The surface that the binder covered on ATP synthase mitochondrial F1 complex assembly factor 1, from Pelagomonadales, ran across several strands and their neighbouring helices to a partly hydrophobic patch near the amino terminus. The binder was a three-helix miniprotein of 65 residues. All structures and binding effects described here were computed, not measured, and may be mistaken.

Target sequence: MLPRGGPRRLGDIVKLPLLKRETKDRIGEIWKGYHENRTNAVGRAVEAHHASMLLERAIPAPTFLFPVHREGGHFMLLSQFQKNHVLFTYLEDFKKNPAFARPRLTLALHDDLAKDKGIVLLRGDIEPMLSKPESDHLITQLFDTYLVASRYFAPTTGPLNFTQSPHTFDHDAYLRAYPRRPM

Starting binder: MVDLEDLNDAELVMLRLRKANNNGGSWFQQQLEYAERRRRARRRRRRGLSEEEREGLRRYRYFFD

The binder's first helix lay against target F94, K95 and P166, and its second crossed the strands around target Q80 and L87. Its third helix and tail met the target between I13 and T39. Each design added mutations to the incumbent, the best binder so far, and was compared with it.

The first design made L32->E, A35->T and R38->N in the second helix. The leucine had touched target P7, H85 and L87, the alanine target P103, and the arginine had paired with target E127. In this variant, the predicted hold on the target was unchanged. The glutamate kept the leucine's partners and hydrogen-bonded to target H85, perhaps offsetting the lost salt bridge.

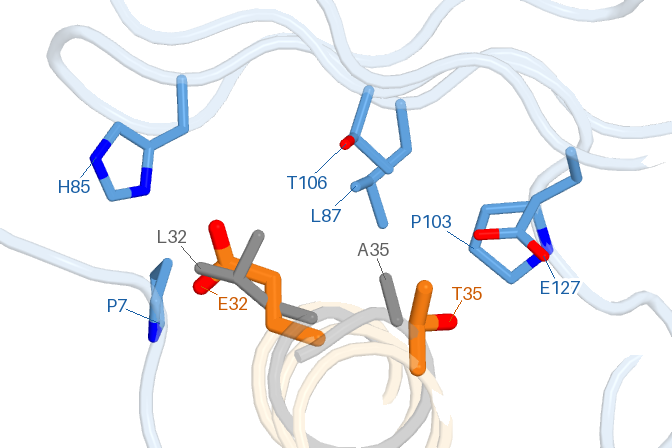
L32->E and A35->T near target H85, L87 and P103, with old side chains gray, new ones orange and target residues blue. Dashes in these pictures mark polar contacts in a single prediction; the text goes by what most predictions agree on, which may be fewer bonds.

G25->I and G48->D altered loop residues with no lasting target contact, while Q29->E replaced a hydrogen-bond partner of target Q82. Where these mutations were made, computed affinity was preserved. The glutamate only grazed target Q82, suggesting that the bond mattered little.

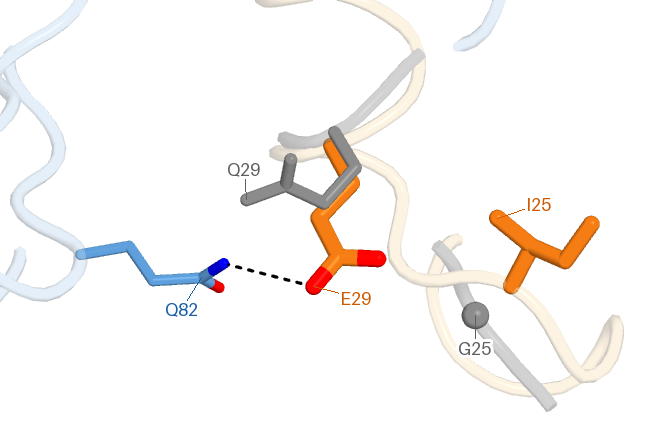
Q29->E and G25->I, with target Q82.

Next came E11->H, L57->A and Y60->I. The glutamate had rested on target P166 and H167, the leucine on target Y34, and the tyrosine on target I30, G33 and Y34. The short version was likely worse binding. Isoleucine kept the tyrosine's partners, but histidine made little contact and alanine none that lasted, so thinner packing may have been the cost.

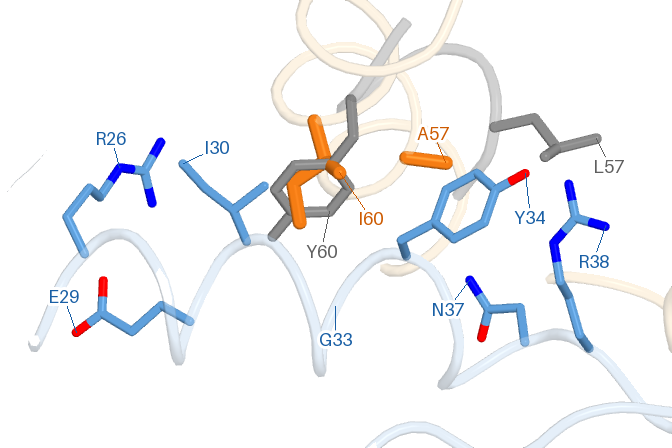
Y60->I and L57->A beside target I30, G33 and Y34.

Another design combined R16->K, G56->T and D65->H. The arginine had met target F94, K95 and P98, the glycine had no regular partner, and the terminal aspartate had brushed target K15. So edited, the binder was expected to bind more strongly, and it became the incumbent. Lysine retained target F94 and K95, while threonine reached target Y34 and hydrogen-bonded to target N37. Histidine bonded to the backbone of target G11, I13 and V14. Either newly engaged position could have helped.

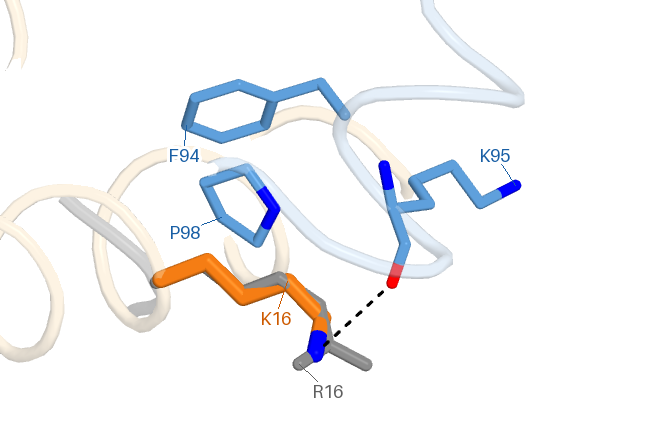
R16->K with target F94, K95 and P98.

E5->D changed a loop residue clear of the target, L17->R a leucine against target T63 and F94, and Q29->E a glutamine now skimming target P7 and Q82. Predicted affinity was maintained. Arginine left target F94 but hydrogen-bonded to target Q80, apparently an even trade, and the new glutamate bonded to target Q82.

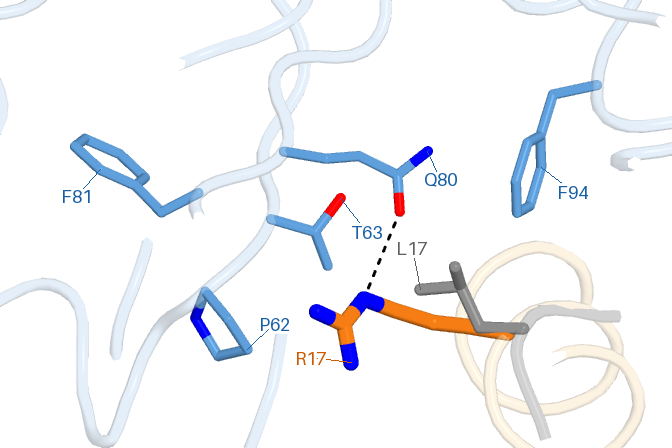
L17->R among target P62, T63, Q80 and F94.

L12->E, Q31->I and E53->R followed. The leucine had leaned on target K95, the glutamine had touched target P103 and bonded to the backbone of target A99, and the glutamate had grazed target N37 to T39. This binder likely ranked far below the incumbent, although E12 formed a salt bridge with target K95. Isoleucine reached target L87 but could not make the glutamine's hydrogen bond, and R53 brought positive charge toward the loop bearing target R38. The contacts did not explain so large a fall.

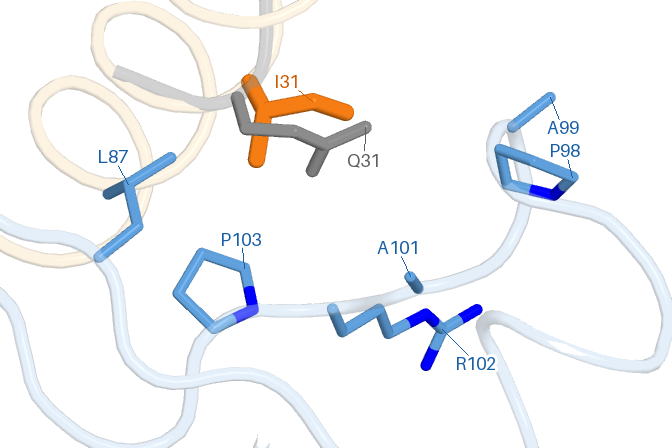
Q31->I near target L87, A99 and P103.

Y34->N removed a binder ring from target R102. With it came F64->M, whose ring had nestled among target I13, V14, I30, W31 and Y34, and H65->A at the hydrogen-bonded terminus. The modelled hold on the target was unchanged. Asparagine lost contact, methionine kept target V14 and Y34, and alanine preserved the main-chain bond to target I13. Greasy contact and backbone pairing may have sufficed for the tail.

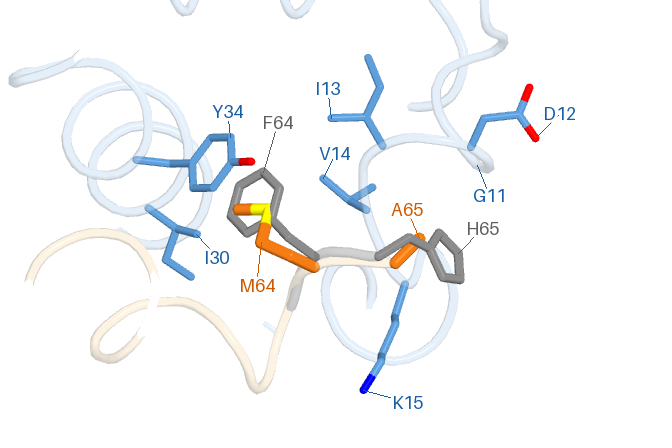
H65->A and F64->M beside target I13, V14 and Y34.

E36->D shortened a side chain lying on target G5 and G6, E53->Q neutralized one at the edge of the target's N37 loop, and F64->Y added a hydroxyl to the ring beside target I30 and W31. With these mutations, predicted affinity slipped. Aspartate kept only target G6, and glutamine lost contact. Tyrosine left the hydrophobic pocket for target D12, V14 and K15, possibly because its hydroxyl was costly to bury, and binder T56 lost its partners.

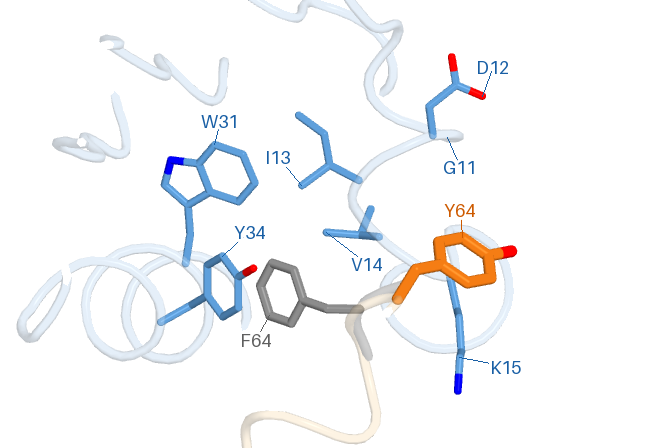
F64->Y with target D12, V14, K15, W31 and Y34.

L17->V trimmed the leucine on target T63 and F94, A20->Q enlarged an alanine just reaching target P98, and R42->E reversed a charge paired with target E127. The forecast, in short, was no change in binding. Valine and glutamine both touched target F94, while glutamate made no lasting contact. That salt bridge seemed dispensable, or its loss was compensated.

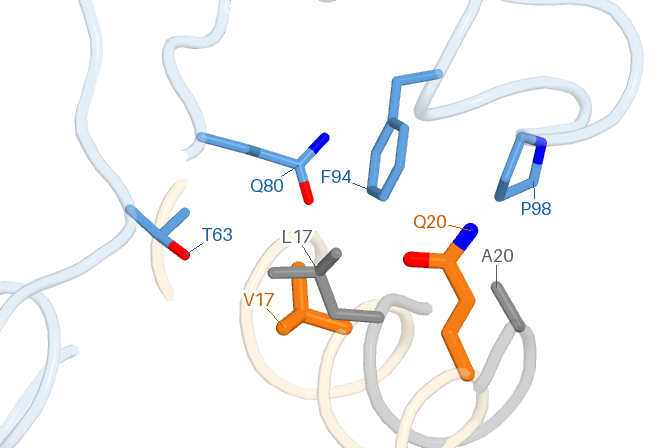
L17->V and A20->Q near target T63, F94 and P98.

Y34->E, E52->D and F63->L altered the binder's contacts with, respectively, target R102, target N37, and a patch of target L18, L19, E22 and I30. Thus edited, the binder was predicted to bind less strongly. Aspartate kept target N37, and leucine kept target L18 and I30. E34 found no partner, and binder R38 turned from target E127 toward the like-charged target R102. A similar shift had accompanied Y34->N without penalty, so the cause remained uncertain.

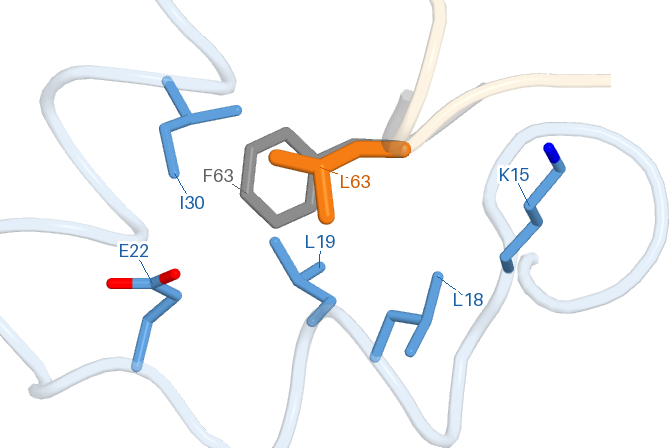
F63->L against target L18, L19, E22 and I30.

E11->L and L17->F changed first-helix residues on target P166 and H167 and on target T63 and F94. W27->L replaced an indole spanning target Q80, T89, F94 and P98. Computed affinity held level. L11 skimmed target P166, F17 met target P62 and T63, and L27 touched only target A99. The contacts left unexplained why losing the indole cost so little.

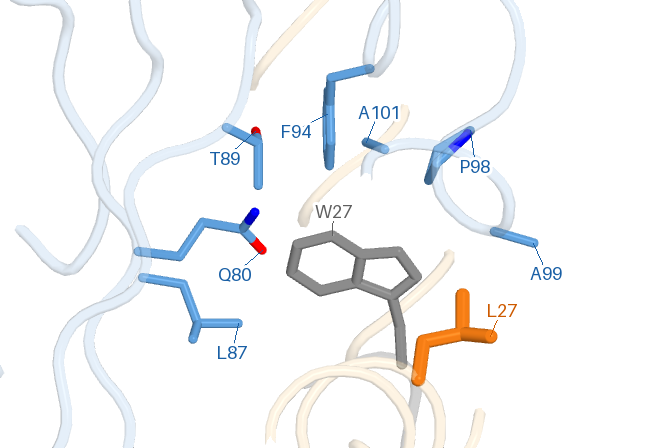
W27->L near target Q80, F94, P98 and A99.

E52->A and E53->D shortened the acids beside the target's N37 loop, and F63->W enlarged the ring on target L18, L19 and I30. The design likely ranked alongside the incumbent. Alanine lost contact and aspartate remained peripheral. Tryptophan kept the patch and hydrogen-bonded to target E22, suggesting room for a larger side chain.

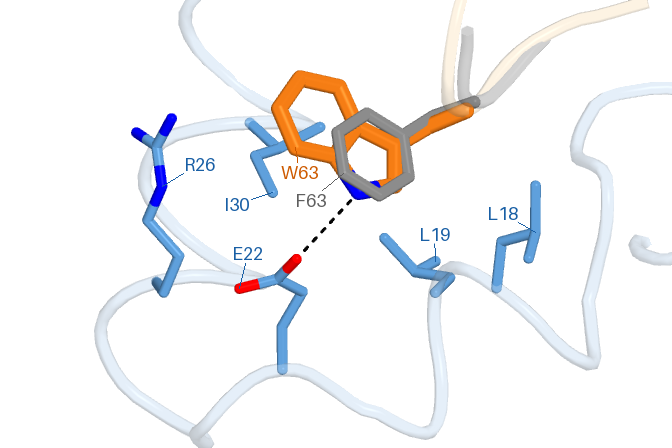
F63->W with target L18, L19, E22 and I30.

Q29->G removed a glancing contact with target P7 and Q82, E52->I replaced the acid on target N37, and Y62->F took the hydroxyl from a ring on target L18. In this variant, the predicted grip stayed the same. Isoleucine and phenylalanine kept those side-chain contacts, which apparently needed no polar group.

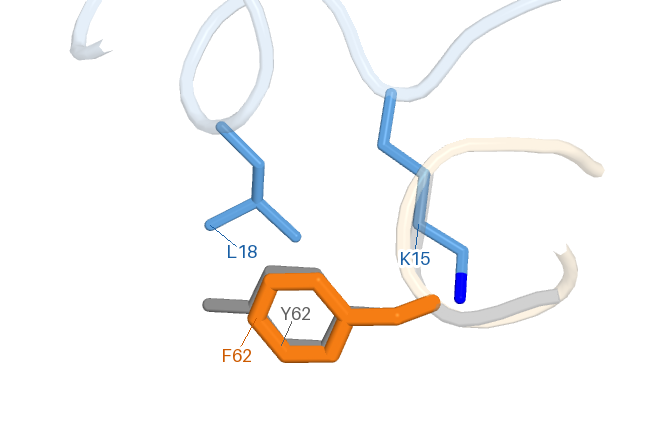
Y62->F beside target K15 and L18.

E11->M, on target P166 and H167, was combined with E53->D, near the target's N37 loop, and F64->Y, in the pocket by target W31. Here computed affinity fell steeply. Methionine kept its partners, whereas aspartate lost contact. Tyrosine again abandoned target I30, W31 and Y34, strengthening the suspicion that its hydroxyl did not suit the pocket, though it was never tested alone.

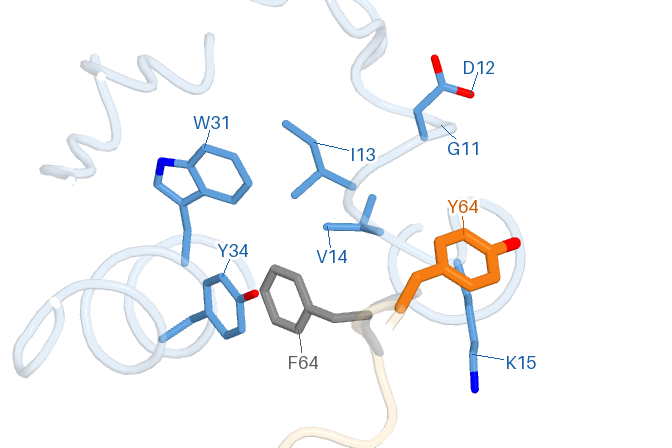
F64->Y near target I13, V14, W31 and Y34.

E33->A changed a residue by then free of the target, L57->H the leucine on target Y34, and H65->R the terminus lying along target G11 to K15. In brief, binding was likely unaffected. H57 only brushed target Y34 and R38. Arginine reproduced the terminal hydrogen bonds, consistent with a site that accepted varied side chains.

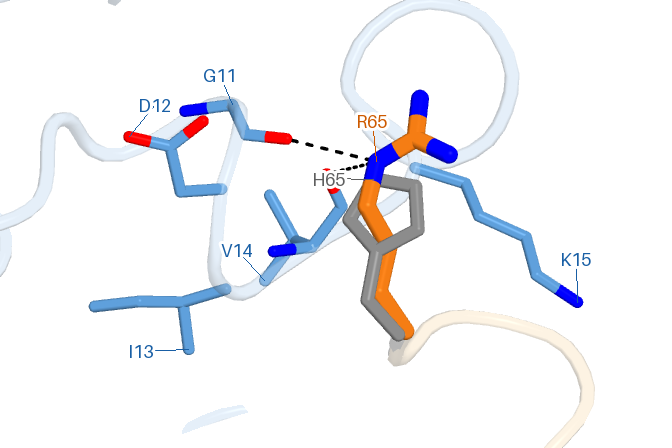
H65->R along target G11 to K15.

E11->K reversed the charge at target P166 and H167, while L57->M and Y60->S replaced residues that shared target Y34. With these mutations, the binder was expected to bind less tightly. Lysine and methionine made only marginal contact, and serine lost target I30 and G33. As with Y60->I, the aromatic face may have been missed, although positions 11 and 57 changed both times.

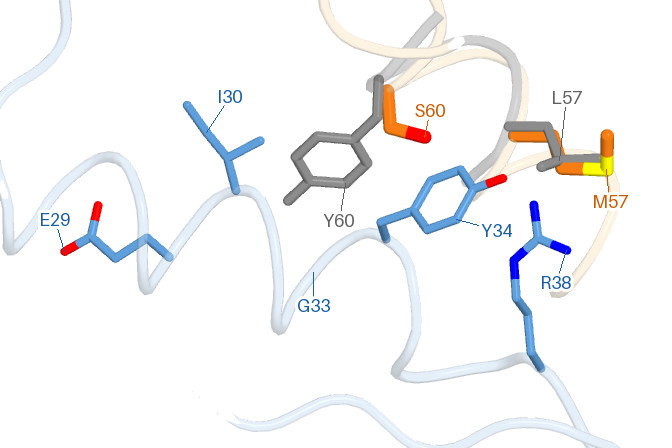
Y60->S and L57->M near target I30, G33, Y34 and R38.

Q29->E, at the fringe of target Q82, was joined by L57->N, on target Y34, and F63->L, on the patch around target L18. Predicted affinity improved, and this design became the incumbent. Asparagine hydrogen-bonded to target R38, binder E53 bonded to the backbone of target T39, and leucine covered target L18, L19 and I30. Since Q29->E and F63->L had appeared earlier without gain, the new polar contacts were a plausible but unisolated cause.

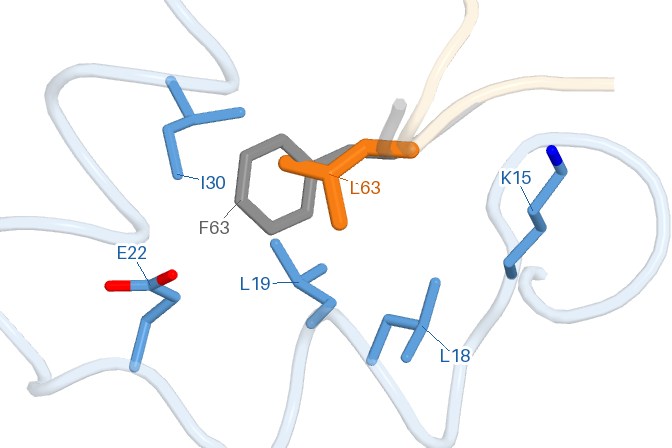
F63->L with target L18, L19 and I30.

That design was the best overall, predicted to bind better than the start through a confidently modelled interface. It carried R16->K, Q29->E, G56->T, L57->N, F63->L and D65->H.

Final binder: MVDLEDLNDAELVMLKLRKANNNGGSWFEQQLEYAERRRRARRRRRRGLSEEERETNRRYRYLFH

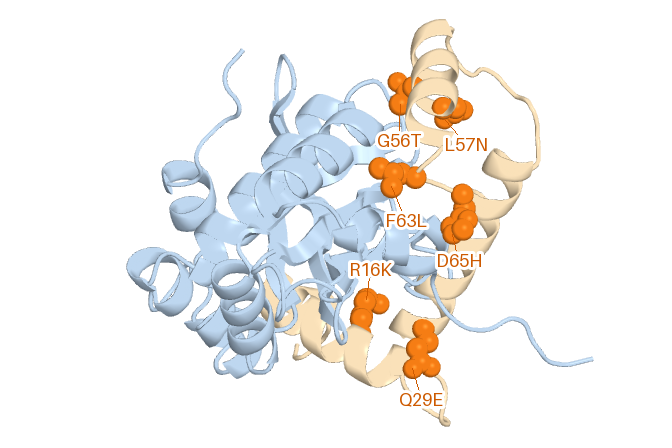
The final complex, with the target pale blue, the binder pale orange and the side chains that differ from the start as orange spheres.

The predictions favored a binder whose third helix and tail fitted the target's amino-terminal region closely. That meant tyrosine at binder position 60, a hydrophobic residue at 63, phenylalanine or perhaps methionine at 64, and a terminus paired with the backbone of target I13. Threonine at 56 and asparagine at 57 supplied small polar groups near target Y34 and R38.

Elsewhere, binder A10, V13, M14 and F28 provided nonpolar packing and D9 paired with target K95, although none was varied. Positions 17 and 29 were tolerant, and either salt bridge to target E127 could be lost. The predictions argued against tyrosine at 64 and replacing Y60, and more tentatively against changing L12 or Q31, arginine at 53 and glutamate at 34. Because mutations always came in groups, each preference remained an inference.